The starting design is a 94-residue minibinder modelled against the strands of a PKD domain-containing protein from Bacteroidota. Every structure and binding outcome here is computed; none is measured.

Target: MTRILFVFLVFAAFACEKDNCDVDCDAALIPTAKFQYSKFRCDNGIFQCVQFQNVSENINGGTKYNWTFGDGEGSNEENPNHSYQHNGEFNVVLKVTNCNGTASFYTEIIDISTN

Starting design: GTYLSASAEYDKKTDTYIIDVEYEDDNGPVYLNVEISKKEVEELAQKKNAAIVYEAEDFVVFFNYRKKEFEVTVFEDSDDSFSPLDSIKVPVKQ

Co-folded model of the target and the binder:
């Protein structure tokens, strides 16, 4: 009478590693670009800094981000941190592009002033 | 080189703002005629995230409204680039 040892495996393959995730670009939705931000002083109070939080919807692992900060600088990071060298009103633009080629834009004018 | 010009006026009969934009680069001029309702402009003036966006093949044009002026900003929007090219502020003519 042969006893079979059953080892049931929890499929760890359900964990999606960055390199092993399939993104279905044909099924990607039209994205909805949006951001939030927090202002703070940086470099010992010399500059005004902004931490941006990307809260865009209908995105996936293949989504690309393009930022312009209104001072001639930009970023391709999802959640950039940016230092403004001057006070003023800056038009910040976020472009969100899904891998199916659809894109969305969100803009906000940010007032950078000393407290 | 590049060249941006714009004009804006309010048409009382239709209750709309009419913005004409000319942008020229090495590929020649692009002309836009944009009509924005007064309601939409008031929404632009109330919200910091309010911009009217017009997409062209290689350019995106943003319209903001503050202090009775339109700010017209042209962005390069190509395969590998999204960056501001030029900007102009235009008062509204009556």
């Amino acid at each position: 009478m042969t006893r079979i040892l059953f080892v049931f495996l929890v499929f760890a393959a359900f964990a999606c590693e960055k390199d092993n995730c399939d993104v279905d670009c044909d099924a990607a939705l039209i994205p909805t670009a949006k951001f939030q931000y927090s202002k703070f002083r940086c470099d010992n109070g010399i500059f005004q800094c902004v931490q941006f939080q990307n809260v865009s919807e209908n995105i996936n692992g293949g989504t690309k981000y393009n930022w312009t900060f209104g001072d001639g600088e930009g970023s391709n990071e999802e959640n950039p941190n940016h230092s403004y060298q001057h006070n003023g009103e800056f038009n910040v633009v976020l472009k969100v592009t899904n891998c199916n080629g659809t894109a969305s834009f969100y803009t906000e004018i940010i007032d950078i002033s000393t407290n | 080189g590049t060249y941006l010009s714009a004009s804006a006026e309010y048409d009382k009969k239709t209750d709309t703002y009419i913005i004409d934009v000319e942008y020229e680069d090495d590929n020649g001029p692009v002309y836009l005629n944009v009509e924005i309702s007064k309601k939409e402009v008031e929404e632009l003036a109330q919200k910091k995230n309010a911009a009217i966006v017009y997409e062209a093949e290689d350019f995106v044009v943003f319209f903001n409204y503050r202090k009775k002026e339109f700010e017209v900003t042209v962005f390069e929007d190509s395969d590998d680039s999204f960056s501001p090219l030029d900007s102009i502020k235009v008062p509204v003519k009556q």

The binder's F62, F75 and F82 cover a largely nonpolar patch around target V93 and F105. A binder loop runs alongside, where K48 makes a backbone hydrogen bond with target I109. Salt bridges flank the patch, linking binder R66 to target E89 and binder D77 to target K95. All mutations are in the binder, each made on the working design, the best so far.

## Round 1: K48F, D77G

K48F changes the residue paired with the backbone of target I109, and D77G removes the acid facing target K95. Under this variant, interaction with the target is predicted to be disfavoured. No reliable pose emerges, so the lost salt bridge is only a plausible cause. The starting design stays.

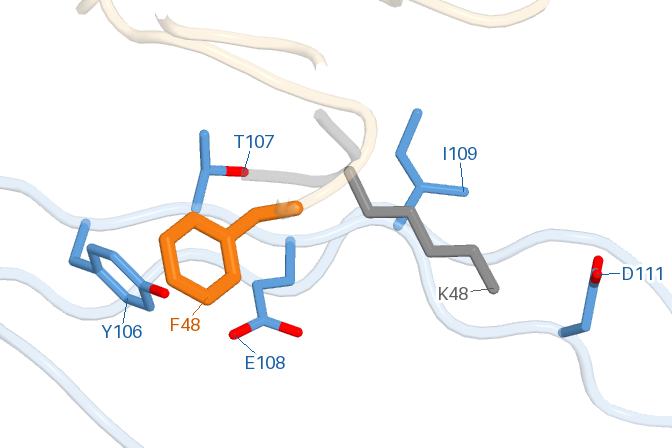
K48F beside target Y106, T107, E108, I109 and D111, with the old side chain grey, the new one orange and target residues blue. Throughout, dashed lines are the polar contacts of just the one model drawn; some don't hold up in repeat predictions, and the text doesn't count them.

## Round 2: K48R, I52V

K48R keeps a positive charge beside target I109, while I52V trims a residue with no steady target contact. With both, the modelled binder appears to bind more tightly, and this becomes the working design.

R48 keeps the backbone pairing, adds a hydrogen bond and packing with target I109, and forms a salt bridge with target D111. Binder A50 engages target T107, although packing on target E108 and T68 thins. Arginine's longer reach and extra hydrogen-bond donors probably help, but its effect is not isolated from I52V.

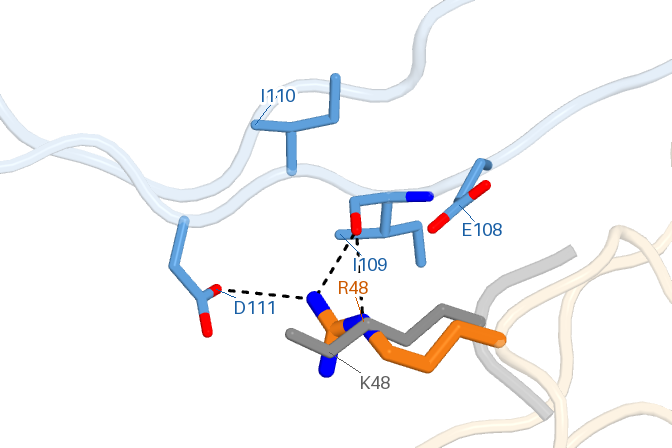
K48R near target E108, I109, I110 and D111.

## Round 3: S37T, E43V, V53L

S37 and E43 have no lasting target contact, and V53 only grazes target F105. As far as predicted binding goes, the set is strongly detrimental and is dropped. The binder cannot be placed with confidence, and the old contacts do not explain why.

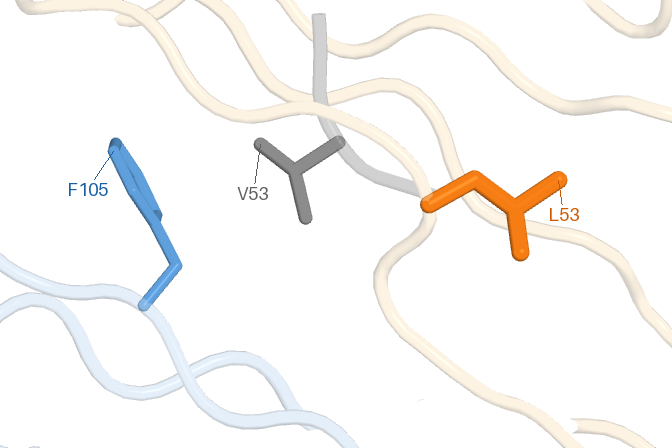
V53L beside target F105.

## Round 4: R48I, V53I, V60L, F62E

R48 holds target I109 and D111, V53 and V60 lie by target F105, and F62 spans target V93, F105 and T107. Interaction is expected to be heavily disfavoured under this variant, so the working design stands. No dependable pose remains. Burying glutamate on a nonpolar patch is probably costly, as is losing arginine's salt bridge.

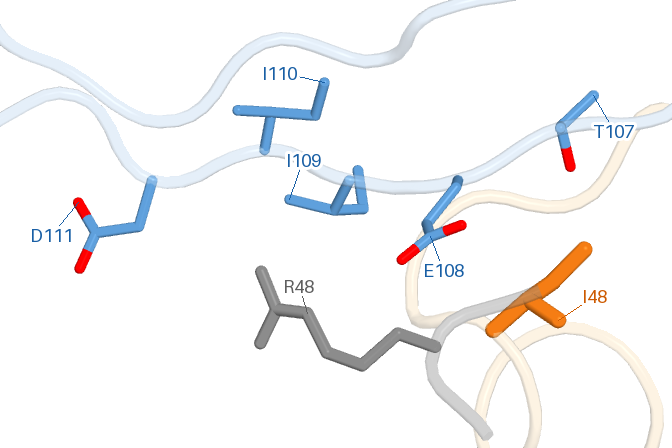
R48I alongside target T107 through D111.

## Round 5: R66T, F75L

R66 pairs with target E89 and leans on target I109, while F75 covers target T68 and V93. With these mutations, the binder is predicted to bind far less tightly, and neither is kept. Its placement is uncertain. Threonine cannot make the salt bridge and leucine offers less surface than a ring, so both may contribute.

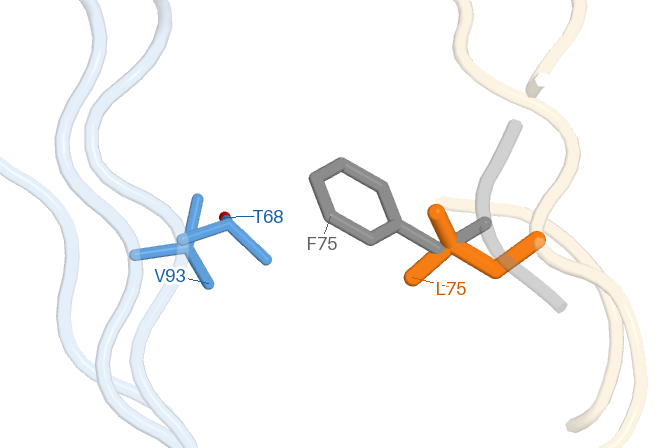
F75L by target T68 and V93, with the variant laid onto the earlier pose.

## Round 6: N49Y, N64S, F82H

N49 hydrogen-bonds to target Y106, N64 brushes target N91 and I109, and F82 nestles among target N66, T68, V93, K95 and F105. For computed binding, the combination is severely detrimental and is set aside. No trustworthy complex forms. The smaller, more polar histidine may fill phenylalanine's site poorly, though the other mutations could share the blame.

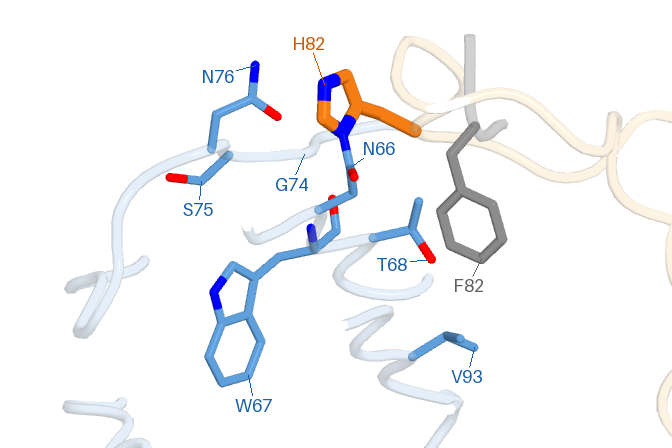
F82H near target N66, T68 and V93, with the variant superposed on the earlier pose.

## Round 7: V53L, A56E, K68G, D79P

Of these residues, only V53 reaches the target, lightly touching its F105. Under this variant, predicted interaction is favoured, and all four mutations are carried forward.

None of the new residues makes a steady contact. Binder N64 settles against target I109 and binder E55 leaves target F105, which hardly explains the gain. V53L also appeared in round 3, so its effect may depend on its companions, or they may decide both outcomes.

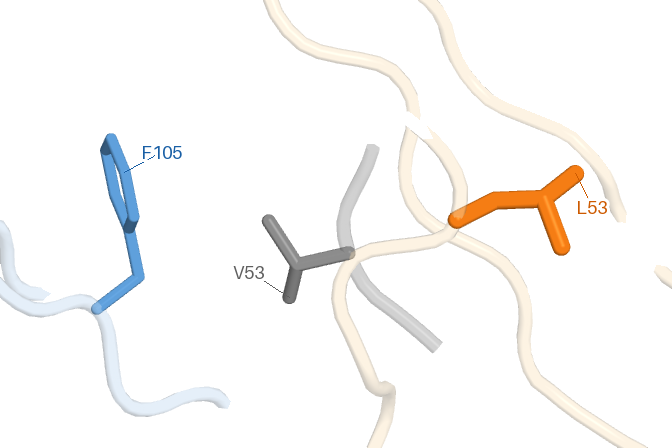
V53L and target F105.

## Round 8: R48E, F82D

R48 now bridges to both target E89 and D111, and F82 still sits on the patch around target V93 and F105. With two acids in their place, the model suggests much weaker binding, and the pair is discarded. There is no convincing pose. Glutamate probably repels the target's acids, while aspartate gives up broad aromatic packing.

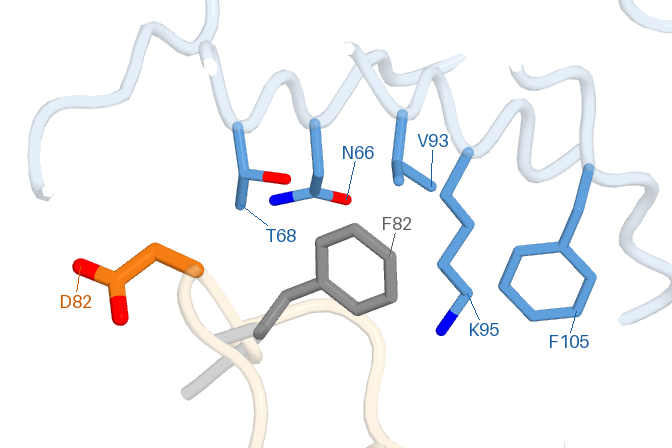
F82D among target N66, T68, V93, K95 and F105, with the variant placed on the earlier pose.

## Round 9: K47S, N64F, Y65V

K47 skims target E108, N64 rests on target I109, and Y65 has no steady partner on the target. As far as predicted binding goes, this set is highly beneficial, and all three mutations join the working design.

F64 spreads across target N91, T107 and I109, whereas S47 makes no steady contact and V65 just reaches target I109. Elsewhere, N49 hydrogen-bonds to the backbone of target T107, R66 bonds to target N91, and E55 returns to target F105. A wider aromatic surface is the likeliest reason, although N64F is not tested alone.

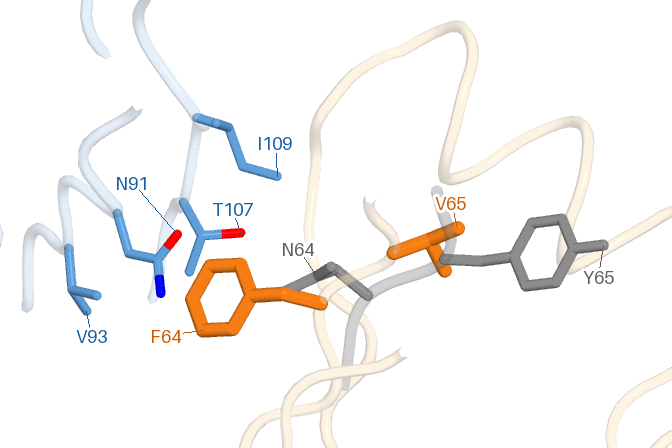
N64F and Y65V facing target N91, V93, T107 and I109.

## Round 10: R66Y, D77E

R66 engages target E89, N91 and I109, and D77 pairs with target K95. Interaction under this variant is computed to be strongly disfavoured, leaving the working design unchanged.

E77 keeps its salt bridge. Y66 lies against target E89 and I109 and hydrogen-bonds to target D111, but the bridge from position 66 is gone, as are both from R48. A new one from binder K67 to target E89 apparently cannot make up for the disrupted charge network.

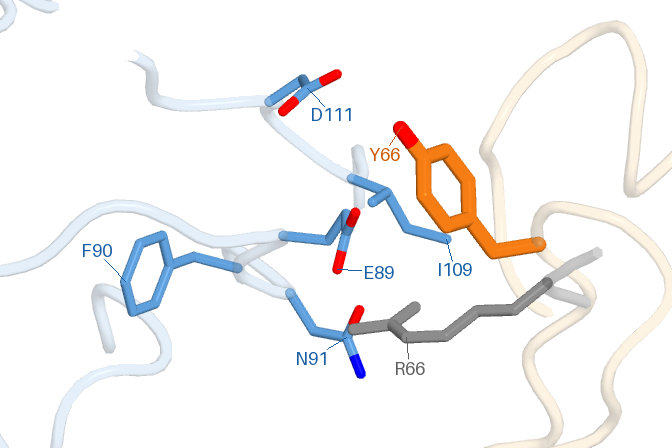
R66Y near target E89, N91, I109 and D111.

## Round 11: R48L, A50K, F82L

R48 ties the loop to target E89, I109 and D111, A50 bonds to target T107, and F82 covers target N66, V93, K95 and F105. With these mutations, the modelled binder appears to bind far less tightly, so they are dropped.

L48 and K50 only brush the target, and L82 trades target N66 for T68. New contacts, including a salt bridge from binder D80 to target K64, seem too little to offset the loosened loop.

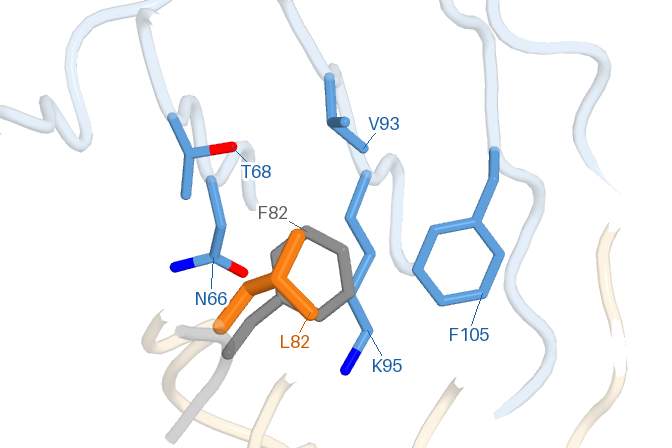
F82L among target N66, T68, V93, K95 and F105.

## Round 12: R48V, N49P

R48 and N49 hydrogen-bond to the target backbone at I109 and T107 respectively, and R48 also supplies salt bridges. The pair proves very detrimental to predicted binding and is not kept.

V48 loses steady contact. P49 lies along target T107, E108 and I109, but the hydrogen bond from A50 disappears, and E55 and V60 leave target F105. Valine has no charge and proline no hydrogen-bond donor, which probably undoes the loop's polar grip.

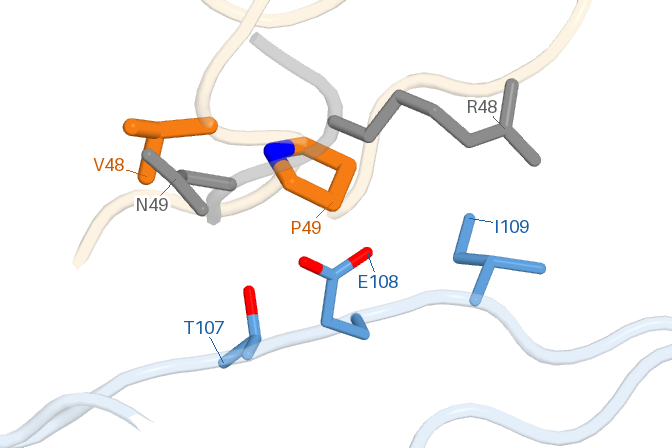
R48V and N49P by target T107, E108 and I109, with the old binder laid onto the new pose.

## Round 13: F62H, F64L, R66G

F62 and F64 together cover target N91, V93, F105, T107 and I109, while R66 bonds to target E89 and N91. Under this variant, interaction is expected to be greatly disfavoured, and the working design stands. No reliable placement is found. The strand probably loses too much nonpolar packing and charge pairing at once.

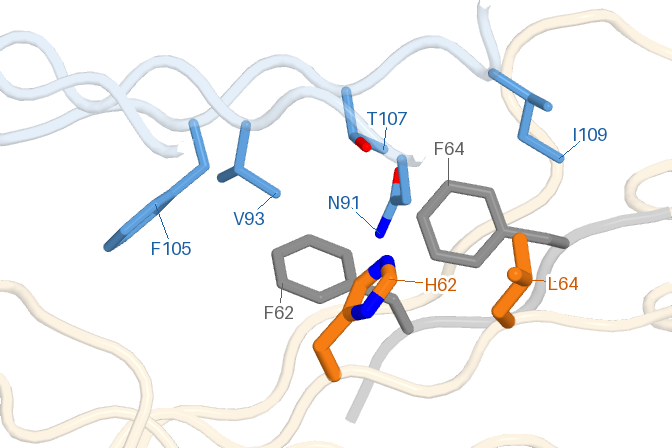
F64L and F62H opposite target N91, V93, F105, T107 and I109.

## Round 14: T73L, F82W

T73 grazes target N91, and F82 rests on target N66, V93, K95 and F105. With both enlarged, the binder is predicted to bind much less tightly, and the variant is discarded. L73 and W82 keep the same partners, so the contacts leave the result unexplained. Tryptophan may fit less well, but T73L could also be responsible.

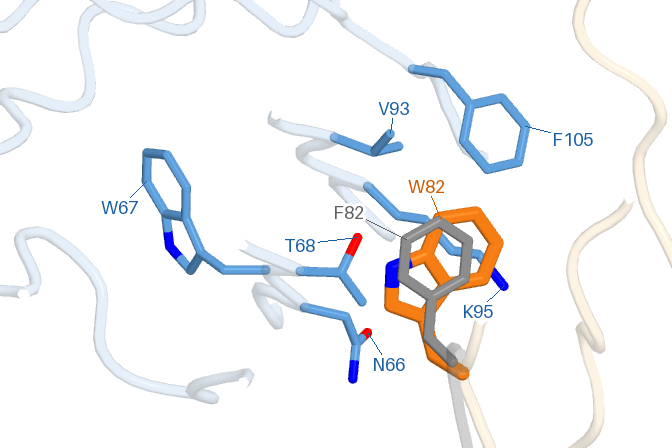
F82W near target N66, V93, K95 and F105, with the old binder superposed on the new pose.

## Round 15: E55M, F75Y, F82Y

E55 touches target F105, F75 covers target T68 and V93, and F82 sits between target N66 and F105. For modelled binding, the set is sharply detrimental and is left behind.

M55 and Y75 keep their partners, but Y82 moves to target E73, G74 and S75 and hydrogen-bonds to target N76. R66 also slips off target I109. The added hydroxyl may be hard to accommodate in the original site, displacing the ring at 82.

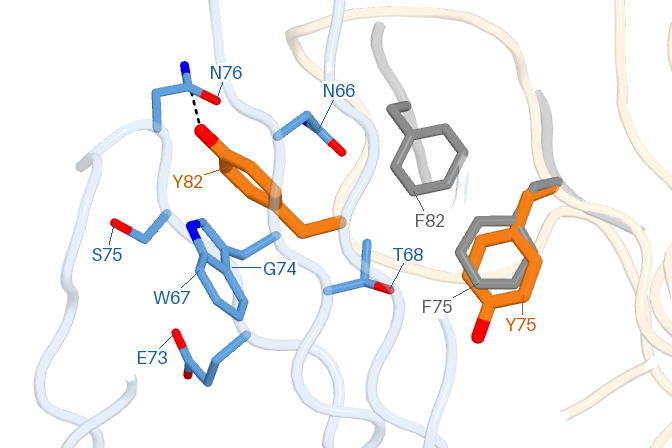
F82Y and F75Y near target T68, E73, G74, S75 and N76, with the old binder placed on the new pose.

## Round 16: F64I, E71D, F75T

F64 covers target N91, T107 and I109, E71 hydrogen-bonds to target N91, and F75 meets target T68 and V93. Predicted interaction is strongly disfavoured under this variant, which is not adopted. The pose is unresolved. Smaller, branched side chains probably leave gaps where the rings lay, and aspartate may fall short of the hydrogen bond.

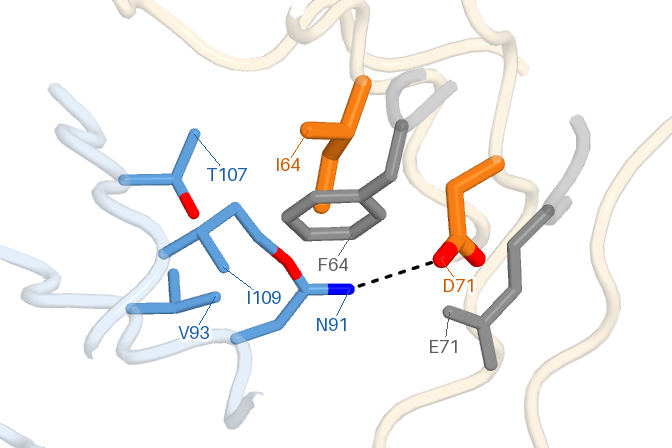
F64I and E71D near target N91, V93, T107 and I109.

## The final design

The best design is the one from round 9, carrying K47S, K48R, I52V, V53L, A56E, N64F, Y65V, K68G and D79P. It is predicted to bind far better than the start, with a confidently modelled interface.

Final design: GTYLSASAEYDKKTDTYIIDVEYEDDNGPVYLNVEISKKEVEELAQSRNAAVLYEEEDFVVFFFVRKGEFEVTVFEDSPDSFSPLDSIKVPVKQ

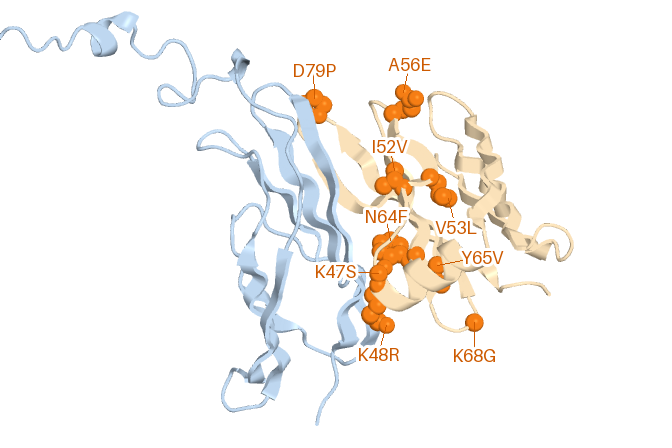
The final complex, with the target pale blue, the binder pale orange and side chains that differ from the start as orange spheres.

The predictions favour phenylalanines at binder positions 62, 64, 75 and 82, covering target V93, F105, T107 and I109 with support from E55 and V60. Around that core, they favour arginines at 48 and 66 facing the target's acidic E89 and D111, an acid at 77 for target K95, and E71 within bonding reach of target N91. Binder residues 48 to 50 do best when they keep their hydrogen bonds to target T107 and I109.

Because mutations always come in groups, lessons about single positions remain inferences. With that limit, the predictions argue against removing either arginine, putting proline at 49, or replacing the core rings with smaller, polar or charged side chains. At 82, even the variants carrying tyrosine or tryptophan fare far worse than the design with phenylalanine.